# A nanobody against a YCII-related domain

A surface rich in glycine and serine poses a chemical problem: it offers few large side chains to grip, and its polar groups already have good partners in water. A binder has to replace those hydrogen bonds while covering whatever nonpolar surface is available. Our target, a YCII-related domain-containing protein from Pseudomonadota, presents such a site, spread over loops, strands and helices.

Target sequence: MNDYIILMLNDAPGGGDWDCYIAGLRQTGHFDGGSSIGDGVRLRKGDADQPAGLAVTGFLHVRAASIDDAKRYLAGNPDYEAGGSVEIRELPRG

Starting nanobody: QVQLQESGGGLVQAGSSLRLACAATGSVSSILRMGWYRQAPGKQRGMVAIILSSGSTYYADSVKGRFTISRDNAKNTVYLQMNSLKPEDTATYYCHALIEFDGELITYAESYWGQGTQVTVSS

Backbone model:
């Protein structure tokens, strides 16, 4: 089992039943949490602070056998089902 | 449920000003950000101006110094003051709101979009 992060992007048309979707993810036994993603700051040593990028609106942490297997967790995802973009990325083990 | 109502678009001459408004109504809880995106025919939808819950503002480079976003928190309404309009500002302008909800297990955010208002700037 590998760790993956699912990132919801800022282009979803809205709507959906998040509580139902998250309850389904929890029942798989392979959901490790998530949250909305709000405002932030971008820092570089020696530079003035800058605003964080606005591309992502939330994340979900899941476990799956492969990135292709992880795609099944998009079924019922309210942003994805409404035509919004989501990214799945591996969180490599250190 | 949340609805966004846009107003203030139109057809104007280059150099003119317009003011767009967008009101969020319905089950509005914690608004993380509101703002304006625009899309011209054959182009991708792009950010124009955003105001965050903190009051911080962000602008596309092409509109800096000409456009100003502001917010009336009591009315859940944002305004876009568009000065010194150029033909390249011609687009459909969409209001966007990102709203946070407390779910049973996690917090999540949901995007809401207006239907769009046309701004046409003739030379």
């Amino acid at each position: 089992m590998n760790d993956y992060i699912i990132l919801m992007l800022n282009d979803a048309p809205g709507g959906g039943d998040w509580d139902c979707y998250i309850a389904g993810l929890r029942q798989t036994g392979h959901f490790d949490g998530g949250s909305s993603i709000g405002d932030g700051v971008r820092l570089r040593k020696g530079d003035a602070d800058q605003p964080a990028g606005l591309a992502v609106t939330g994340f979900l942490h899941v476990r799956a056998a492969s990135i292709d297997d992880a795609k099944r967790y998009l079924a019922g995802n309210p942003d994805y089902e409404a035509g919004g973009s989501v990214e799945i990325r591996e969180l490599p083990r250190g | 449920q949340v609805q966004l109502q846009e107003s203030g678009g139109g057809l104007v001459q280059a150099g003119s000003s317009l003011r767009l408004a967008c009101a969020a109504t319905g089950s509005v809880s914690s608004i993380l950000r509101m703002g304006w995106y625009r899309q011209a025919p054959g182009k991708q939808r792009g950010m124009v101006a955003i105001i965050l819950s903190s009051g911080s503002t962000y602008y596309a480079d092409s509109v800096k110094g000409r456009f100003t976003i502001s917010r009336d928190n009591a009315k859940n309404t944002v305004y876009l003051q568009m000065n010194s309009l150029k033909p390249e500002d011609t687009a459909t302008y969409y209001c966007h709101a990102l709203i946070e909800f407390d779910g049973e297990l996690i917090t999540y955010a949901e995007s809401y979009w207006g239907q769009g208002t046309q701004v046409t700037v003739s030379s």

All structures and effects on binding here come from computation, not experiment. Residues are numbered sequentially along each chain, not by an antibody scheme. Each mutant is built on and compared with the template, the best design so far.

## CDR2 and its neighbors

With histidine in place of Ser56, the nanobody ranks higher. The serine has no stable contact with the target, whereas the longer histidine lays its ring against target Pro51. Nearby, binder Tyr58 gains packing and a backbone hydrogen bond with target Gly53. Farther off, binder Glu104 loses an awkward approach to the like-charged target Asp19, though binder Glu110 and Ser111 also give up contacts. The added reach at position 56 plausibly helps, and this mutant becomes the template.

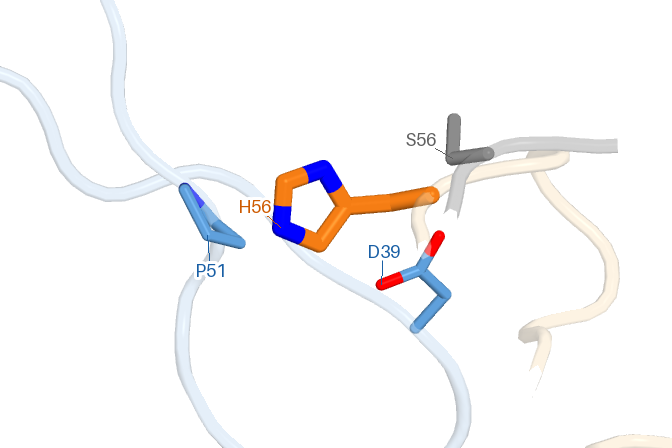
Histidine in place of Ser56 near target Asp39 and Pro51, with the old side chain gray, the new one orange and target residues blue. Only one of the repeated predictions is pictured each time, with dashes for its possible hydrogen bonds; the text goes by what most predictions agree on, which may be fewer bonds.

Asparagine in place of Arg33, together with phenylalanine in place of Tyr58, ranks far lower, and no reliable complex is predicted. In the template, Arg33 hydrogen-bonds to target Asn10 and the backbone of Leu54 and Val56, while Tyr58 lies across target Pro51, Gly53 and Leu54. Asparagine is much shorter than arginine and phenylalanine lacks tyrosine's hydroxyl, so either could cost hydrogen bonds.

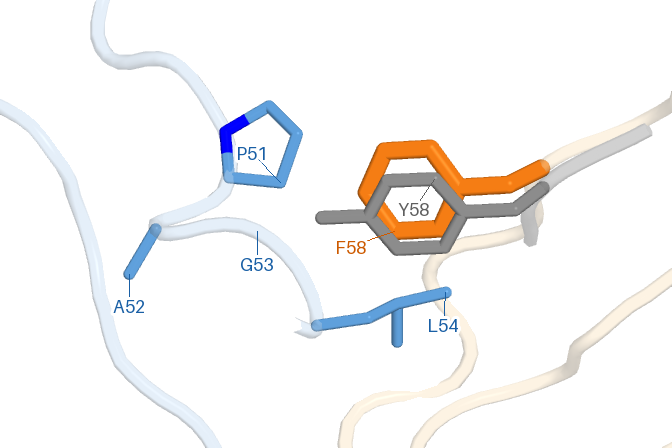
Phenylalanine in place of Tyr58, overlaid on the template's pose beside target Pro51, Gly53 and Leu54.

A mutant with glycine in place of His56 and arginine in place of Tyr108 is expected to be a far weaker binder. Its placement on the target is uncertain. It gives up two rings, one resting on target Pro51 and the other on target Trp18, and the two losses cannot be weighed separately.

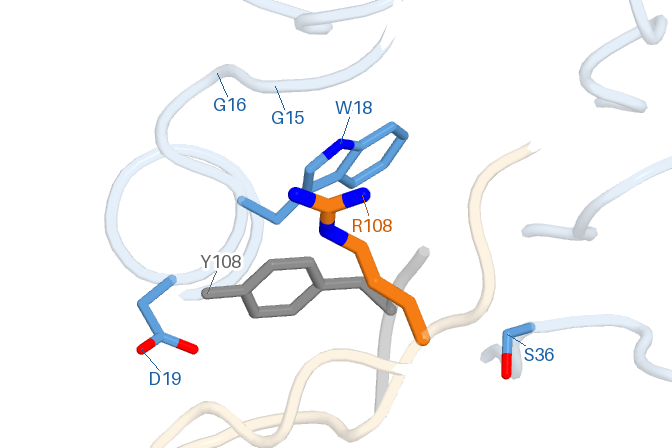
Arginine in place of Tyr108, with target Trp18, Asp19 and Ser36.

Pairing aspartate in place of Tyr58 with valine in place of Ala109 is computed to be highly unfavorable. No convincing binding mode emerges. Aspartate puts a small, charged group where a broad ring covered the target's Pro51 loop. Valine adds branching where alanine only grazes target Trp18, Ser36 and Thr57, and there may be little room for it.

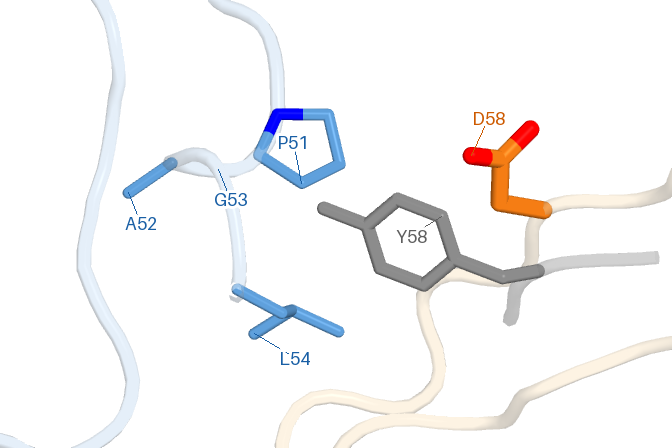
Aspartate in place of Tyr58, with the target loop from Pro51 to Leu54.

## CDR3 along the target strand

Aspartate in place of Glu100, combined with valine in place of Ile106, ranks far lower and leaves the docking unresolved. The template's Glu100 hydrogen-bonds to target Ser36, and its Ile106 sits against target Ile22, Phe31 and Gly34. Both mutations keep the chemistry but remove a carbon, so lost reach is one possible cause.

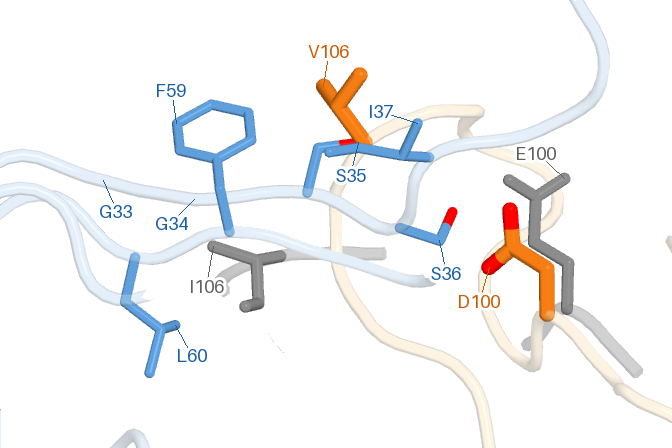
Aspartate in place of Glu100 and valine in place of Ile106, overlaid on the template's pose along target Gly33 to Ile37.

Glutamine in place of Glu100 with threonine in place of Ile106 ranks higher. Glutamine keeps glutamate's length and its hydrogen bond to target Ser36, without the charge. Threonine lets go of target Phe31 but still touches Ile22, and adds a hydrogen bond to the backbone of target Gly34. It is about the size of valine, which suggests a use for its hydroxyl, although neither mutation is tested alone.

Elsewhere, binder His56 shifts from target Pro51 to Asp39, and binder Glu104 trades a backbone hydrogen bond with target Asp19 for a salt bridge with Arg26. Both mutations are carried into the new template.

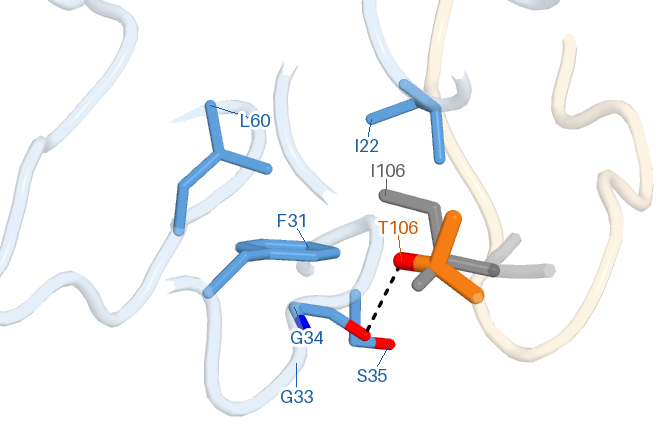
Threonine in place of Ile106, with target Ile22, Phe31, Gly34 and Ser35.

## Around target Leu54 and Arg26

The combination of phenylalanine in place of Leu52 and proline in place of Glu104 is expected to bind much more weakly. The complex cannot be modelled with confidence. Leu52 lies against target Asp39 and Leu54, where a larger ring may not fit. Proline cannot form Glu104's salt bridge with target Arg26, and it also constrains the CDR3 backbone.

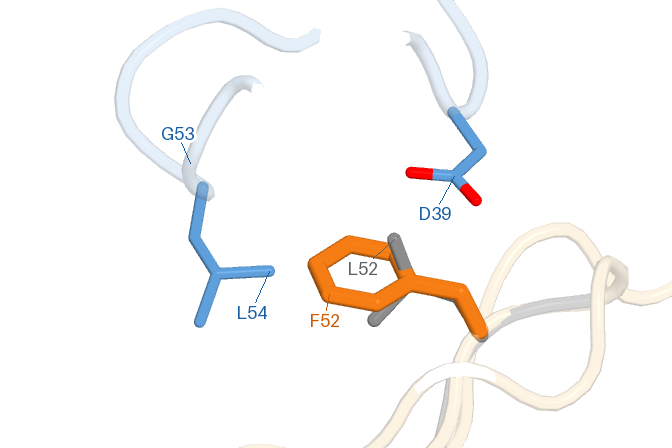
Phenylalanine in place of Leu52, overlaid on the template's pose near target Asp39, Gly53 and Leu54.

On its own, histidine in place of Arg33 ranks lower. Arginine reaches target Asn10 and the backbone of Leu54 and Val56, while the shorter histidine only brushes Asn10 and Leu54. In this template, nothing appears to make up for the missing hydrogen bonds and packing.

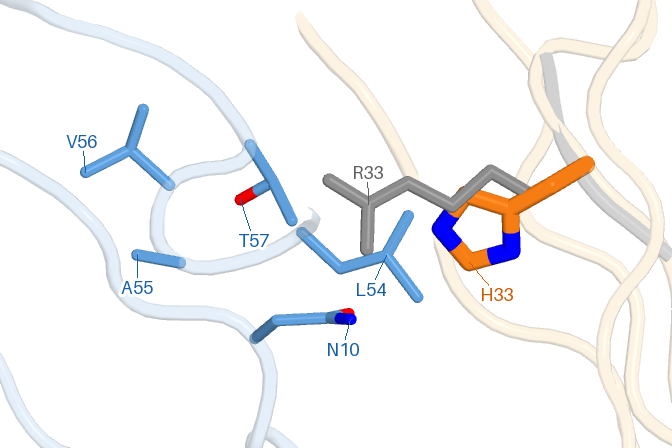
Histidine in place of Arg33, with target Asn10, Leu54 and Val56.

Tyrosine in place of His96 plus leucine in place of Thr106 is computed to be unfavorable. Tyrosine makes a new hydrogen bond to target Asn10, leucine covers target Ile22, Phe31 and Gly34, and binder Trp113 engages target Ala12 and Pro13. Against that, the hydrogen bond to the target's Gly34 backbone disappears, and binder Gln100 no longer nestles against target Ser36. Those losses may outweigh the gains, but the pair does not isolate either mutation.

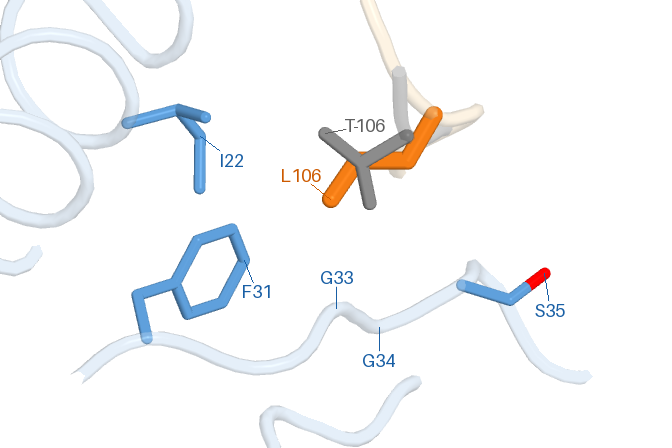
Leucine in place of Thr106, with target Ile22, Phe31 and Gly34.

With histidine in place of Tyr58 and phenylalanine in place of Leu98, the design ranks far lower and has no well-defined position on the target. Histidine offers a smaller, more polar ring to target Pro51, Gly53 and Leu54. Phenylalanine could crowd the spot where Leu98 meets target Thr57.

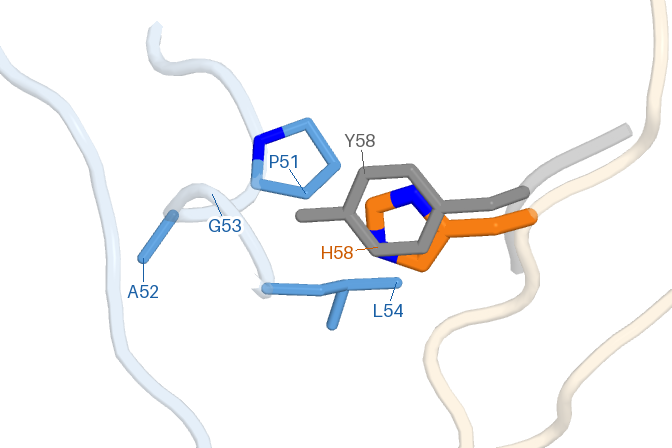
Histidine in place of Tyr58, beside target Pro51, Gly53 and Leu54.

Restoring serine in place of His56 gives what is expected to be a much weaker binder. The serine still hydrogen-bonds to target Asp39, but it does not pack against that residue as histidine does. As in the earlier comparison of these two side chains, the ring seems to supply surface contact that a hydroxyl cannot, though this alone hardly explains so large a drop.

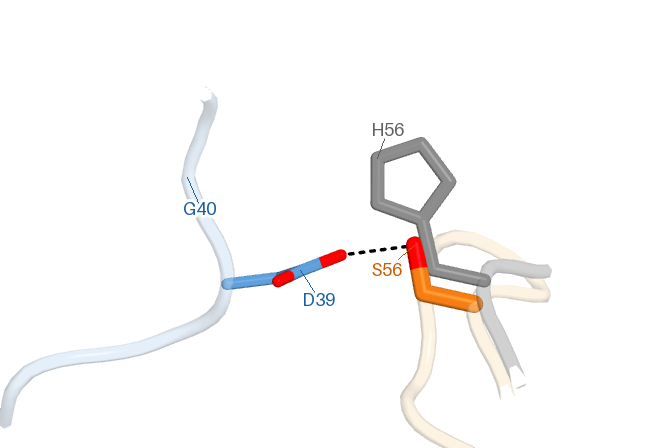
Serine in place of His56, with target Asp39 and Gly40.

Leucine in place of Ile50, alongside isoleucine in place of Leu105, ranks lower. Both mutations simply move a branch point. Position 105 goes from skimming target Arg26 to resting on Arg26 and Phe31, while position 50 loses most of its contact with target Leu54. The hold on Leu54 may be the more valuable of the two.

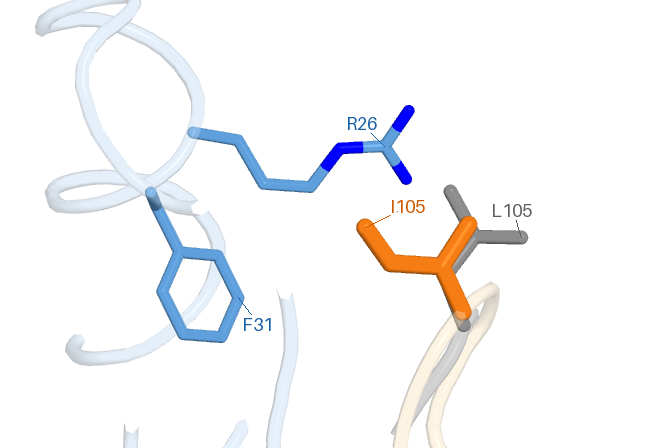
Isoleucine in place of Leu105, with target Arg26 and Phe31.

## Target Ser36 and its surroundings

Isoleucine in place of Thr107 with serine in place of Ala109 is computed to be strongly unfavorable, with no dependable model of the complex. Thr107 hydrogen-bonds to target Ser35 and Ser36 and pairs backbone to backbone with Ser36. Isoleucine has no hydroxyl to contribute to that network, a likely cost, though the added polarity at position 109 could matter too.

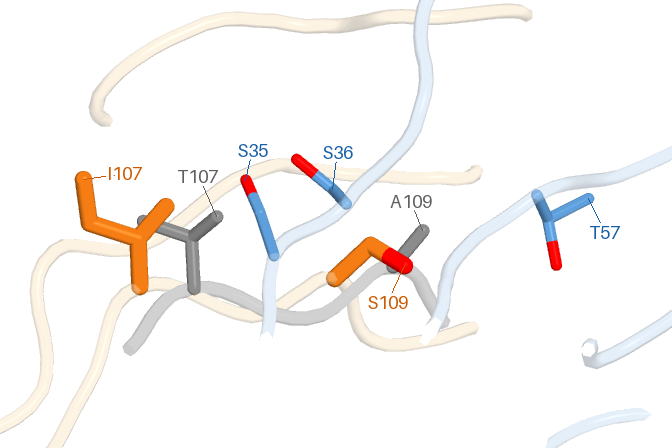
Isoleucine in place of Thr107 and serine in place of Ala109, with target Ser35, Ser36 and Thr57.

The single mutation of isoleucine in place of Leu32 ranks far lower, and the binding mode becomes uncertain. Leu32 makes only glancing contact with target Ser36, Ile37 and Gly38, so its contacts do not explain the result. Branching next to the backbone might alter the shape of CDR1.

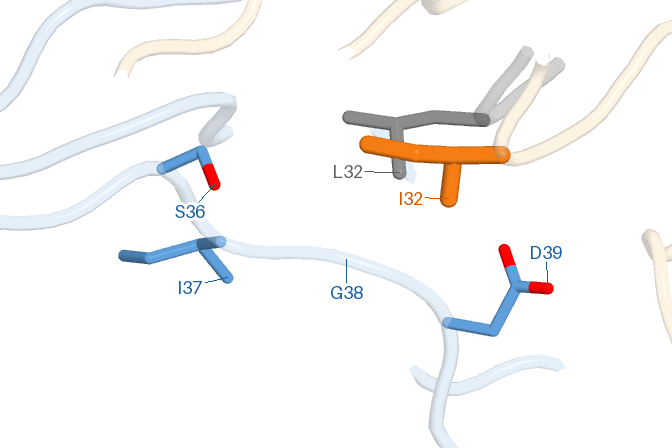
Isoleucine in place of Leu32, beside target Ser36 to Asp39.

A nanobody with isoleucine in place of Tyr108 is expected to bind far more weakly. No trustworthy complex is found. Tyrosine sets its flat ring against target Trp18, and the branched isoleucine is probably a poor substitute despite being hydrophobic. Since this mutation is made alone, it shows that the predictions are sensitive to position 108 itself.

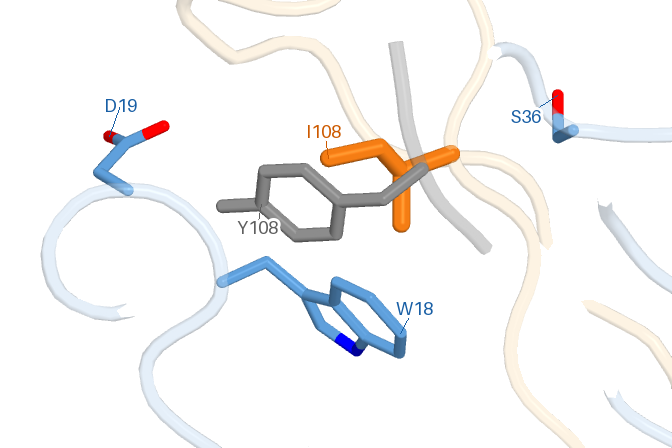
Isoleucine in place of Tyr108, with target Trp18, Asp19 and Ser36.

## The target's Asn10 and Leu54 loops

Lysine in place of Arg33 together with glycine in place of Thr106 ranks far lower, without a settled arrangement of the two proteins. Lysine keeps the charge but lacks the forked group with which arginine can bridge target Asn10 and the backbone around Leu54. Glycine removes the side chain that meets target Ile22 and Gly34, and may loosen CDR3.

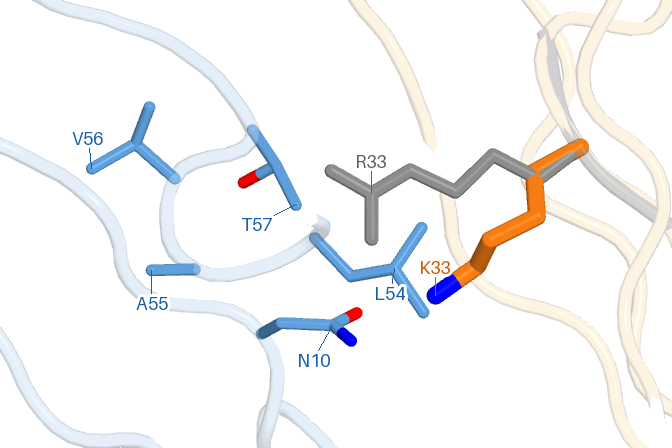
Lysine in place of Arg33, overlaid on the template's pose near target Asn10, Leu54 and Val56.

Histidine in place of Arg33, this time with alanine in place of Leu52, ranks higher. His33 lacks arginine's hydrogen bonds but now sits firmly against target Leu54. Ala52 releases Leu54 and stays in touch with target Asp39. Meanwhile, binder His56 regains target Pro51, and binder Tyr58 adds packing and a hydrogen bond with target Asp39.

Histidine alone ranks lower on this same template, so the alanine makes the difference in this pairing, perhaps by leaving room for the neighboring rings to settle. Whether it would help beside arginine is untested. The double mutant becomes the template.

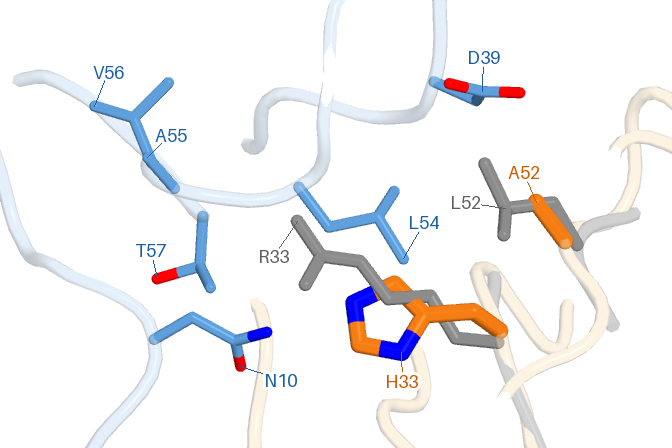
Histidine in place of Arg33 and alanine in place of Leu52, with target Asn10, Asp39 and Leu54.

Proline in place of Ala109 with valine in place of Ser111 is computed to be very unfavorable, and the interface is no longer predicted with confidence. Ala109 lightly touches target Trp18, Ser36, Thr57 and Asp79, and proline could distort the loop there. Valine lacks the hydroxyl available to Ser111, which hydrogen-bonds to the backbone of target Ala12.

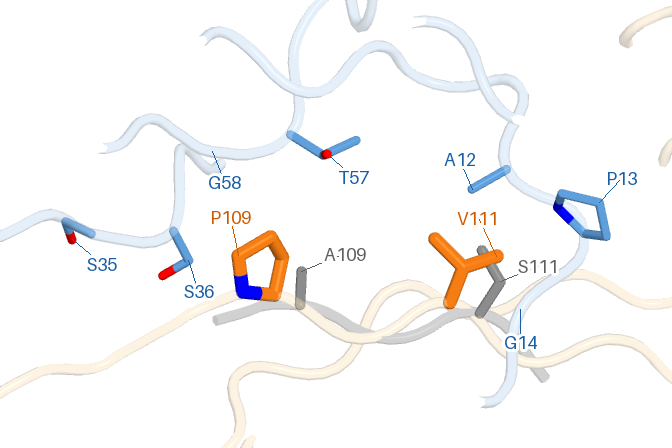
Proline in place of Ala109 and valine in place of Ser111, with target Ala12, Pro13, Ser36 and Thr57.

## The whole interface

The best design carries His33, Ala52, His56, Gln100 and Thr106. It ranks far higher than the starting nanobody, and its interface is predicted with confidence.

Its sequence: QVQLQESGGGLVQAGSSLRLACAATGSVSSILHMGWYRQAPGKQRGMVAIIASSGHTYYADSVKGRFTISRDNAKNTVYLQMNSLKPEDTATYYCHALIQFDGELTTYAESYWGQGTQVTVSS

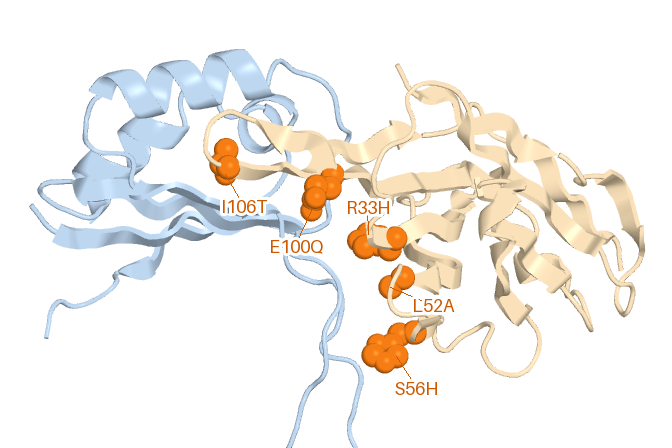
The final complex, with the target pale blue, the binder pale orange and side chains that differ from the start as orange spheres.

Around target Asp39 and the Pro51 to Leu54 loop, the predictions favor rings that can both pack and hydrogen-bond: histidine at binder position 56 and tyrosine at 58. Binder Ile50 and His33 cover target Leu54, with histidine favored only when accompanied by the small Ala52.

Along the target's Gly34 to Ser36 strand, they favor neutral polar side chains, namely binder Gln100, Thr106 and Thr107. Beside this strand, an aromatic ring at binder position 108 meets target Trp18, binder Glu104 pairs with target Arg26, and binder Leu98 rests on target Thr57.

The clearest changes to avoid, because each is computed to be unfavorable alone, are serine at binder position 56, isoleucine at 32 or 108, and histidine at 33 while Leu52 remains. Replacing Tyr58, Thr107 or Ala109 is also disfavored, but that evidence comes only from double mutants.